Surface carboxylates are comfortable in water, so a binder that covers them must replace the solvent it removes, while also fitting the nonpolar side chains and exposed backbone nearby. That was the problem posed by this site on an RNA-binding S4 domain-containing protein from Actinomycetes. All structures and outcomes described here were predicted by a model, and none was measured in an experiment.

Target sequence: MYDVTIRDDSIRLGQFLKLANLIESGAEAKEVIADGLVTVNGEVEIRRGRQLTLGDVVEVGGMSVRVAREEV

Starting nanobody (VHH): QVQLQESGGGLVQPGGSLRLSCAASGRSISDSNASWFRQAPGKEREFVATAAARRGRIFYADSVQGRFTVSRDNAKNTVYLQMNSLKPEDTAVYYCAIRDPRDRYRSETYWGQGTQVTVSS

Backbone model:
Amino acid sequence: MYDVTIRDDSIRLGQFLKLANLIESGAEAKEVIADGLVTVNGEVEIRRGRQLTLGDVVEVGGMSVRVAREEV
Amino acid sequence: QVQLQESGGGLVQPGGSLRLSCAASGRSISDSNASWFRQAPGKEREFVATAAARRGRIFYADSVQGRFTVSRDNAKNTVYLQMNSLKPEDTAVYYCAIRDPRDRYRSETYWGQGTQVTVSS
């Protein structure tokens, strides 16, 4: 649906969820991921350390966001 | 074979209420994350609400927060969506969906057939 920008070429899943304001803490990220509430490109991801790259689509609880690069 | 059947849709005036039900068969929903989505004519399917299997976590889309309540009754193998203060923009086909988080090699989502909700003055 909409893009969330990162500075590097990749980001870990748990870090991305915090960056995107989809969760409030690392502890929440761990629980949400372990409970199967997060998908990456349509598949459930249970690894908090999963590397995300540009164009990956992350869904949390039904809300979808895409990993993007800074426009500049 | 997993089957989901939505019911409870209909025509209602703005400000009214409806309660949708999603009866599941073929597996227990007690360990599944259960969600409601909706699709209005000419629009993409959009997220409405999720009742997680664990920890009592519930998610709502911003557009329905405070007006809709998702719940589950594991004894009846059924998920509910209570919709209050309905608006014309809530008009859509509503779908329930379930995912089982316990098998990381299976990421399939099971969908119901949908139930029409029309909010019209």
């Amino acid at each position: 649906m909409y893009d969330v920008t990162i500075r590097d070429d990749s980001i870990r899943l748990g870090q991305f969820l915090k960056l995107a304001n989809l969760i409030e803490s690392g502890a929440e990220a761990k629980e949400v991921i372990a409970d199967g509430l997060v998908t990456v490109n349509g598949e459930v991801e249970i690894r908090r350390g999963r590397q995300l790259t540009l164009g990956d689509v992350v869904e949390v609880g039904g809300m979808s966001v895409r990993v993007a690069r800074e426009e500049v | 074979q997993v089957q989901l059947q939505e019911s409870g849709g209909g025509l209602v005036q703005p400000g009214g209420s409806l309660r949708l039900s999603c009866a599941a068969s073929g597996r227990s929903i007690s360990d599944s994350n259960a969600s409601w989505f909706r699709q209005a004519p000419g629009k993409e399917r959009e997220f409405v609400a999720t009742a997680a299997a664990r920890r009592g976590r519930i998610f709502y889309a911003d557009s329905v927060q405070g007006r809709f309540t998702v719940s589950r009754d594991n004894a009846k193998n059924t998920v509910y969506l209570q919709m209050n203060s309905l608006k014309p923009e809530d008009t859509a086909v509503y779908y329930c969906a379930i995912r089982d988080p316990r098998d990381r090699y299976r990421s399939e989502t099971y969908w119901g057939q949908g139930t029409q909700v029309t909010v019209s003055s």

Residues are numbered sequentially along each chain, without an antibody numbering scheme, and mutations always refer to the binder. Initially, binder R55 and R57 faced the target's acidic helical residues E28, E31 and D35. Binder N33 and T50 hydrogen-bonded to target backbone, F47 and F59 lay against target G61, and CDR3 reached target V44 and I46. Each step was compared with the parent sequence, meaning the best design up to that point.

## Step 1: F59W/R99H

F59W/R99H was predicted to make the nanobody bind worse, and the parent was kept. In CDR2, F59 had rested on target L37 and G61, while R99 in CDR3 had touched target V44 and formed a salt bridge with target E59. The variant could not be placed reliably. Either the bulkier indole or the loss of positive charge might have been responsible.

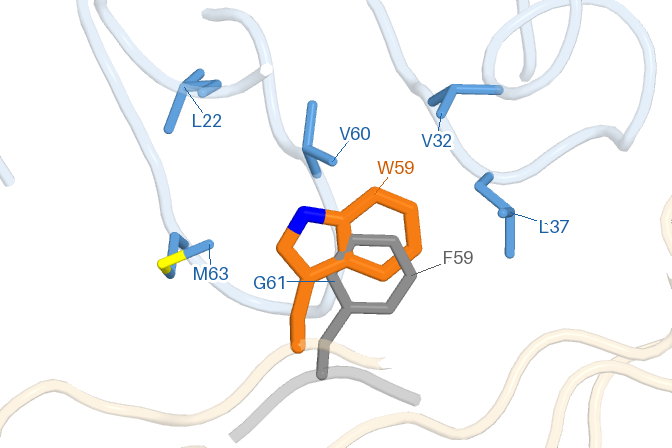
F59W beside target L37, V60 and G61, with the old side chain in gray, the new one in orange and target residues in blue. These views use one predicted model apiece and draw its polar contacts as dashes; the text goes by what most predictions agree on, which may be fewer bonds.

## Step 2: R54S

For the R54S variant, the modelled interface was weaker. R54 in CDR2 had lain against target D35, and with serine no dependable binding arrangement emerged. This single mutation suggested that arginine's reach or charge mattered beside the acidic helix.

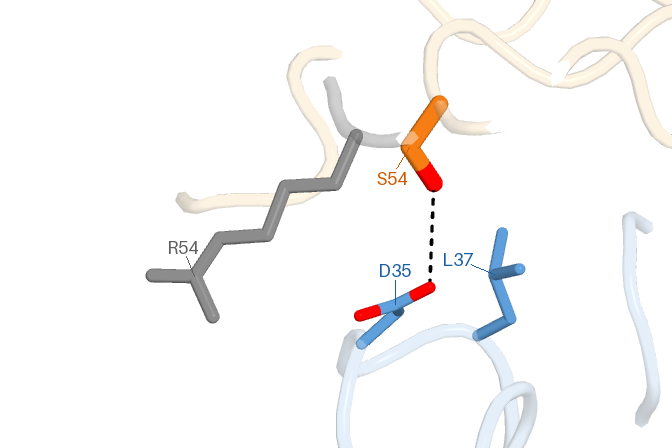
R54S with target D35 and L37.

## Step 3: N33H/R54Y

Relative to the parent sequence, N33H/R54Y made the predicted interaction far weaker. N33 in CDR1 had hydrogen-bonded to the backbone of target D35 and G36 and touched target L37. Rings now replaced both this small amide and the arginine beside target D35, but the complex was too uncertain to show which was less suitable.

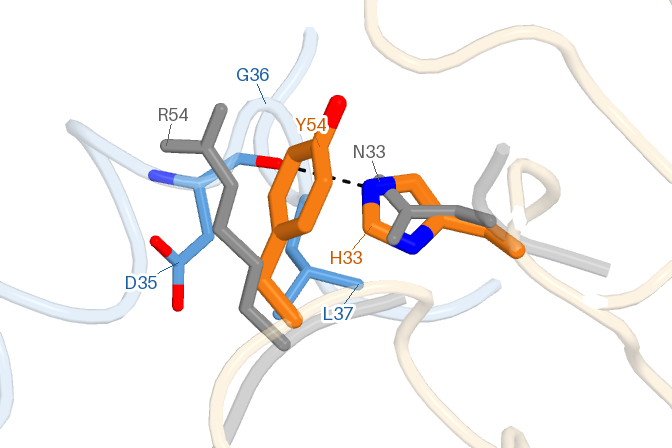
N33H/R54Y with target D35, G36 and L37.

## Step 4: R57K

The R57K mutation left the computed affinity about the same. In CDR2, arginine had bridged target E28 and E31 and touched V32, whereas lysine engaged only E28. Binder F59 gained contact with target V60, and P101 lost contact with target D35. The second salt bridge appeared dispensable, and the parent stayed in place.

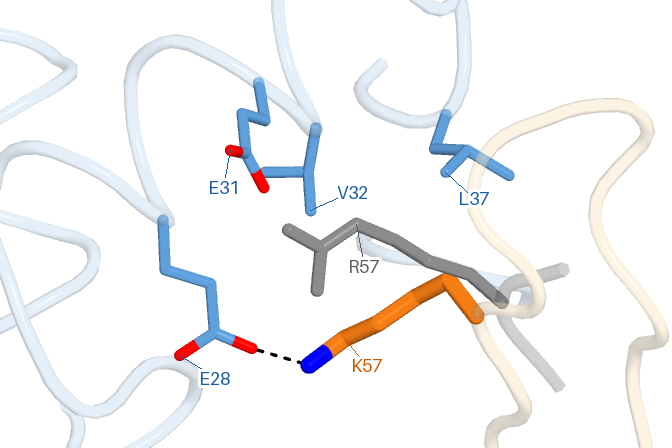
R57K with target E28, E31 and V32.

## Step 5: P101I/Y105S

Predicted binding with P101I/Y105S improved, and this became the parent sequence. In CDR3, proline had touched target D35 and G36, while isoleucine touched only D35. Neither residue at 105 made a lasting contact. Binder R57 now also packed against target E28 and F59 against target V60, although R99 lost its salt bridge. Replacing proline may have let the loop settle differently, but neither mutation was tested alone.

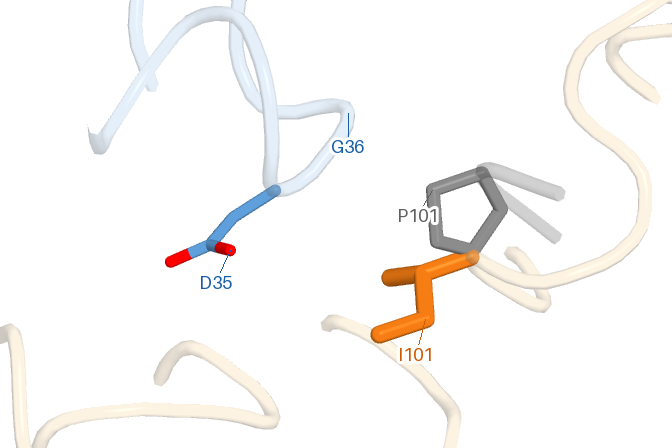
P101I with target D35 and G36.

## Step 6: R57K/R104D

Against the target, R57K/R104D made for a worse binder in the model. Lysine again paired with target E28 but not E31. In CDR3, R104 had leaned on target I46, and aspartate found no stable partner. Since R57K had been neutral in the earlier parent, suspicion fell on placing a short, negative side chain near an acidic target.

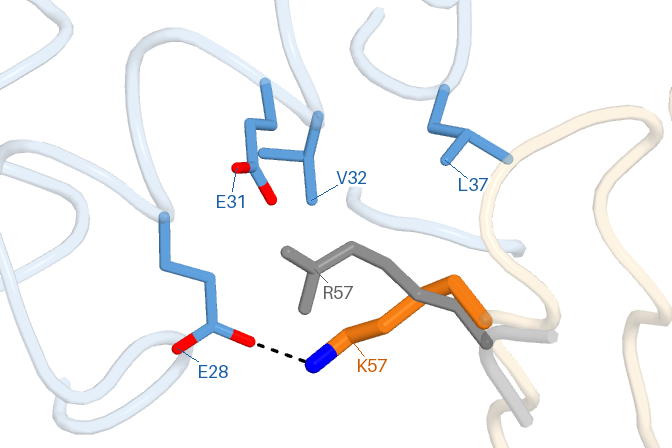
R57K with target E28, E31, V32 and L37.

## Step 7: S35I/F59I

S35I/F59I was expected to make the nanobody bind far worse. F59 had covered target L37, V60 and G61, but isoleucine only grazed the first two. In CDR1, S35 had made no persistent contact, and I35 just brushed target G61. Binder N33, R54 and R55 each lost packing, despite new salt bridges from R57 and R99. A flat ring probably suited this glycine-containing surface better than a branched chain, although S35I may have contributed.

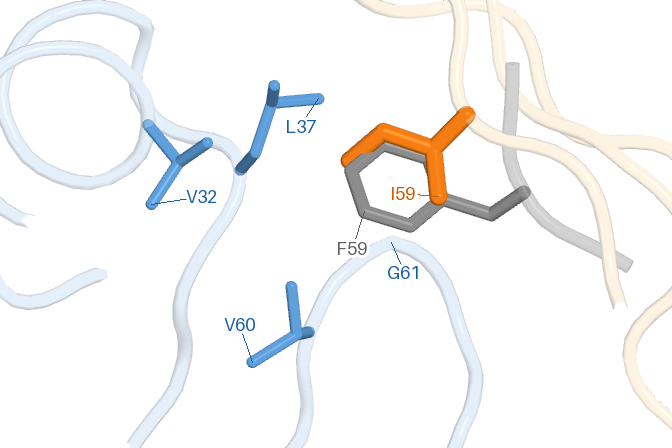
F59I with target L37, V60 and G61.

## Step 8: N33K/T50Y

For the N33K/T50Y variant, the predicted interface was much poorer, with no trustworthy pose. N33 had hydrogen-bonded to the backbone of target D35, and T50 in CDR2 to that of target G61. Such bonds require close approach, which either larger side chain could have obstructed.

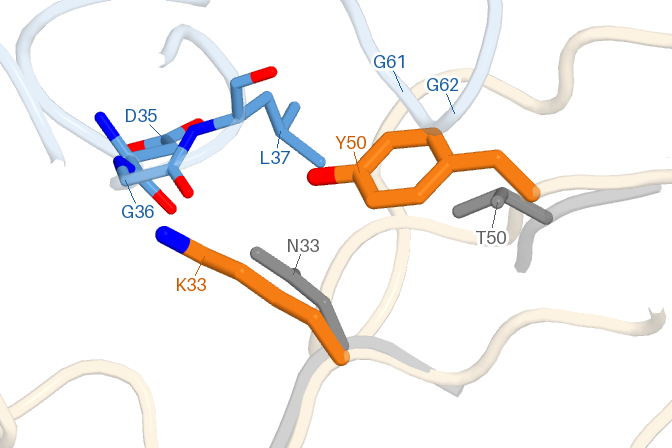
N33K/T50Y laid onto the parent's pose, with target D35, L37 and G61.

## Step 9: R57Y

Relative to the parent sequence, R57Y made the computed interaction stronger, and it was carried forward. Tyrosine gave up the salt bridges to target E28 and E31, but packed against both residues and V32 and hydrogen-bonded to E31. Its ring plausibly covered the nonpolar parts of the helix while still satisfying a carboxylate. Elsewhere, binder R99 gained a hydrogen bond to the backbone of target G36, R106 paired with target E59, and R54 loosened from target D35.

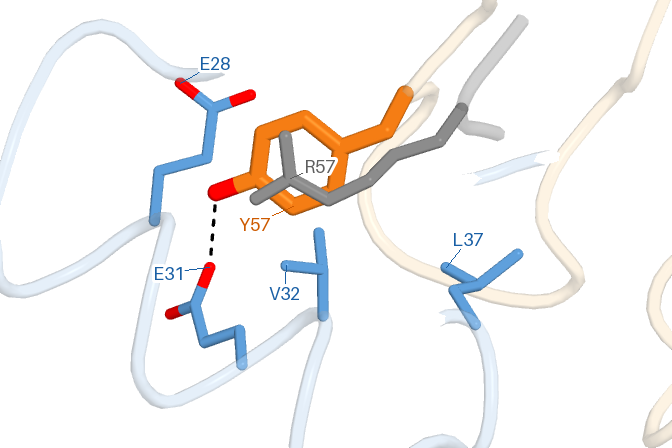
R57Y with target E28, E31 and V32.

## Step 10: N33H/R104G

The N33H/R104G mutations sharply decreased the predicted affinity. Histidine preserved the backbone hydrogen bond to target D35 and the contact with L37. Glycine, however, lost the packing on target I46 and only skimmed V44, and the salt bridge between binder R106 and target E59 disappeared. The visible losses pointed to CDR3, without clearing histidine.

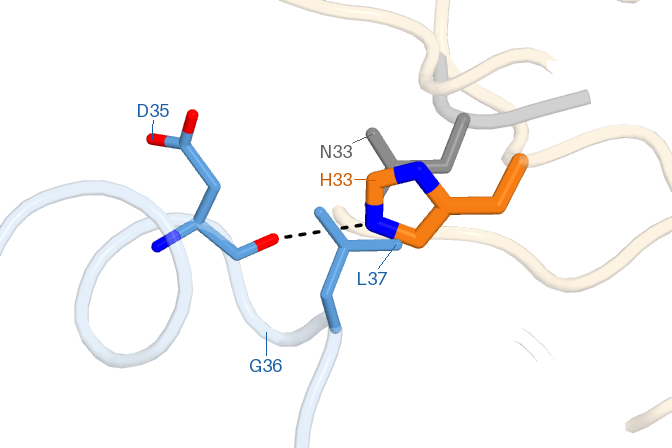
N33H with target D35, G36 and L37.

## Step 11: R104G/T109D

Modelled binding with R104G/T109D worsened greatly, and the nanobody's position became uncertain. Glycine removed the side chain that had rested on target I46. T109 in CDR3 had no regular partner, but aspartate there added negative charge to a binder facing an acidic surface. Both effects could have counted.

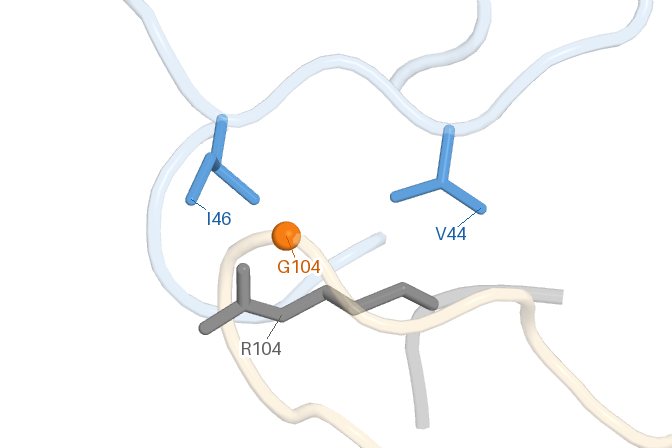
R104G laid onto the parent's pose, with target V44 and I46.

## Step 12: R104G/R106G

Against the target, R104G/R106G made for a poorer predicted binder. Position 104 again lost target I46, and position 106 lost its packing on target T39 and its salt bridge with target E59. Binder R99 and S105 picked up contacts with target V44, but Y57 lost packing on target E31 and R99 its bond to target G36. Two glycines may have left CDR3 too loosely held.

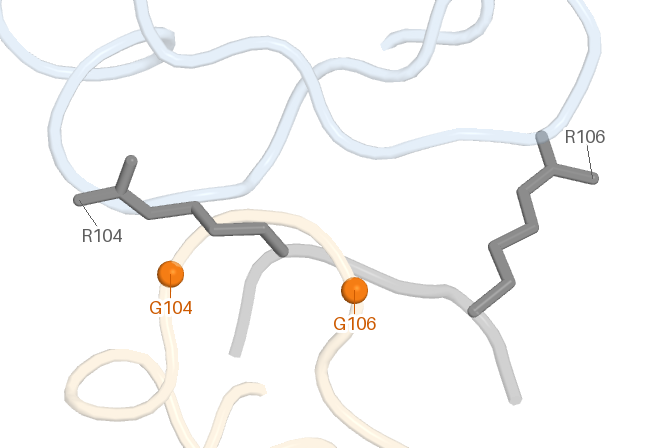
R106G and R104G, with the old binder laid onto the new pose and no target residue close enough to be drawn.

## Step 13: N33H/I101V

N33H/I101V was computed to make the nanobody bind worse. Histidine again kept asparagine's contacts. I101 had packed against target D35, whereas valine, one carbon smaller, made only glancing contact with D35 and G36. Looser packing was a plausible cause, though a hidden cost of histidine remained possible.

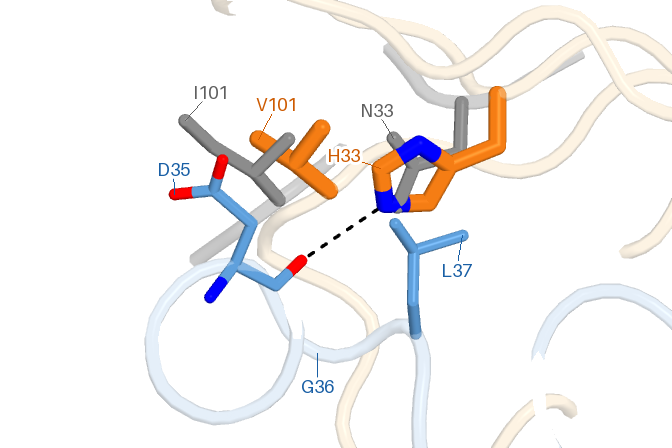
N33H/I101V with target D35, G36 and L37.

## Step 14: T50Q/R55Y

For the T50Q/R55Y variant, the expected interface was far weaker, and no pose was convincing. T50 had fitted against target G61 and bonded to its backbone, while R55 had packed and formed a salt bridge with target E31. Glutamine may have been too long, or the charge at 55 may have been needed. The benefit of tyrosine at 57 could not be assumed for its neighbors.

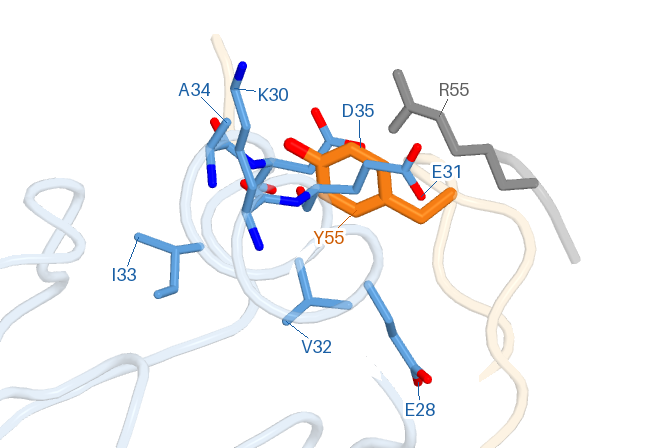
R55Y laid onto the parent's pose, with target E28, E31 and D35.

## Step 15: R54Y/R104Y

Relative to the parent sequence, R54Y/R104Y made the modelled interaction much weaker. R54 had been at the fringe of target D35, and R104 had lain on target I46. The variant gave no reliable complex. It had lost two positive charges, and stiff rings may have been poor substitutes for flexible chains.

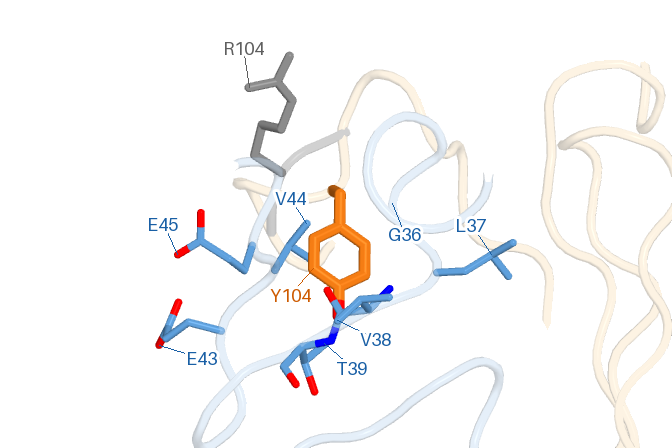
R104Y laid onto the parent's pose, with target T39, E43, V44 and E45.

## Step 16: N33L/R54K

The N33L/R54K mutations greatly decreased the computed affinity and left the pose unresolved. Leucine resembles asparagine in shape, but its side chain could not have hydrogen-bonded to the backbone of target D35. Lysine retained the charge at 54, although this pair alone could not show whether that sufficed.

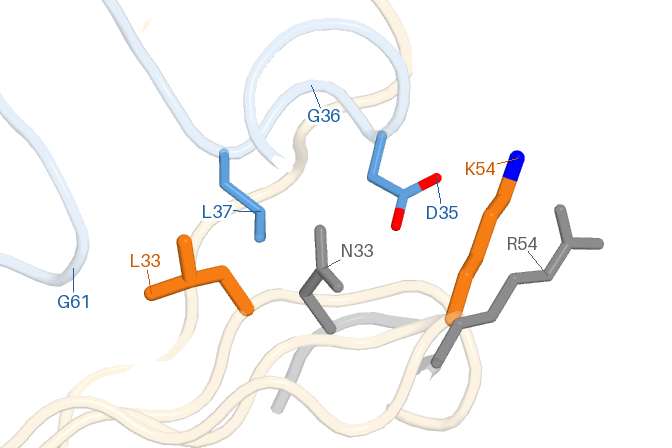
N33L/R54K with target D35, G36 and L37.

## Step 17: R54K

Predicted binding with R54K alone worsened. Both side chains made only marginal contact with target D35, so local contacts did not explain the result. Farther away, binder R99 traded its bond to target G36 for packing on V44, and R106 lost its salt bridge. Charge alone seemed insufficient at 54. The decline was smaller than in step 16, implying an additional cost from N33L.

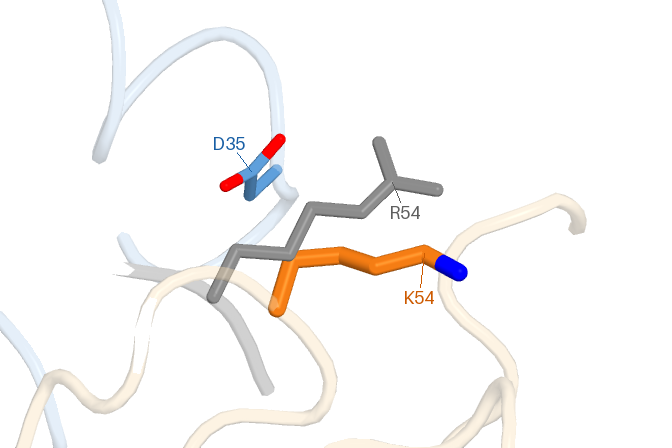
R54K with target D35.

## Step 18: R106G/E108P

Against the target, R106G/E108P made for a better predicted binder and became the parent sequence. Glycine gave up the salt bridge with target E59 and only brushed target T39, G42 and V44. Neither residue at 108 held a steady contact, and binder A52 lost target L37, so the contacts did not account for the gain. Proline might have stiffened CDR3, and removing glutamate offset the lost positive charge. Unlike step 12, this variant kept R104.

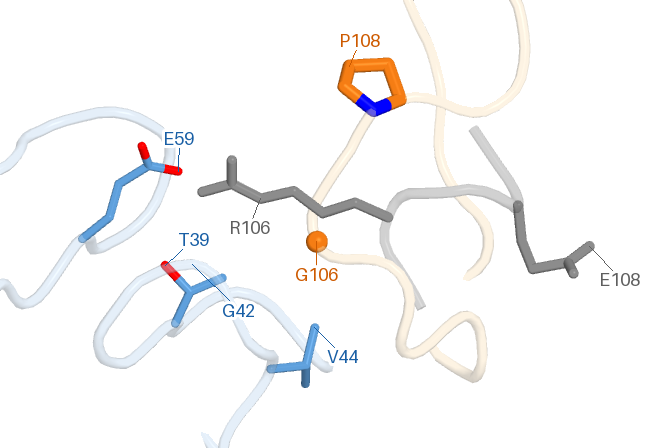
R106G/E108P with target T39, G42, V44 and E59.

## What the target wants from a binder

The best design carried R57Y/P101I/Y105S/R106G/E108P. It was predicted to bind far better than the starting nanobody, with moderate confidence in its interface.

Final sequence: QVQLQESGGGLVQPGGSLRLSCAASGRSISDSNASWFRQAPGKEREFVATAAARRGYIFYADSVQGRFTVSRDNAKNTVYLQMNSLKPEDTAVYYCAIRDIRDRSGSPTYWGQGTQVTVSS

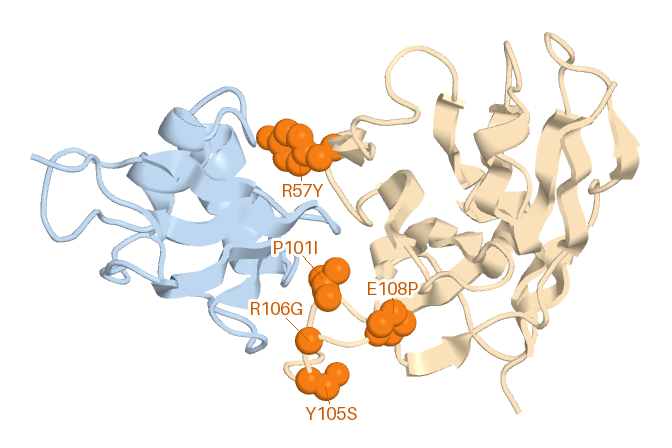
The final complex, with the target in pale blue, the binder in pale orange and side chains differing from the start as orange spheres.

Along the acidic helix, the predictions favored a mixture of charge and aromatic packing. Binder R54 and R55 ended in salt bridges with target D35 and E31, respectively, while Y57 covered target E28, E31 and V32. Single mutations supported arginine at 54 and tyrosine at 57.

The remaining preferences were less certain because they came from paired mutations. The predictions favored small polar residues, N33 and T50, against the backbone of target D35 and G61, and the flat ring of F59 over target L37, V60 and G61. Framework F47, never varied, covered target G61 to M63. In CDR3, R99 bonded to the backbone of target G36, I101 packed against target D35, and the long chain of R104 lay across target V44 and I46.

The changes to avoid, by these predictions, were larger side chains at 33 and 50, a nonpolar one at 33, and replacement of R54, F59 or R104. Salt bridges were not valuable everywhere, since those at 57 and 106 were both given up in steps that improved predicted binding.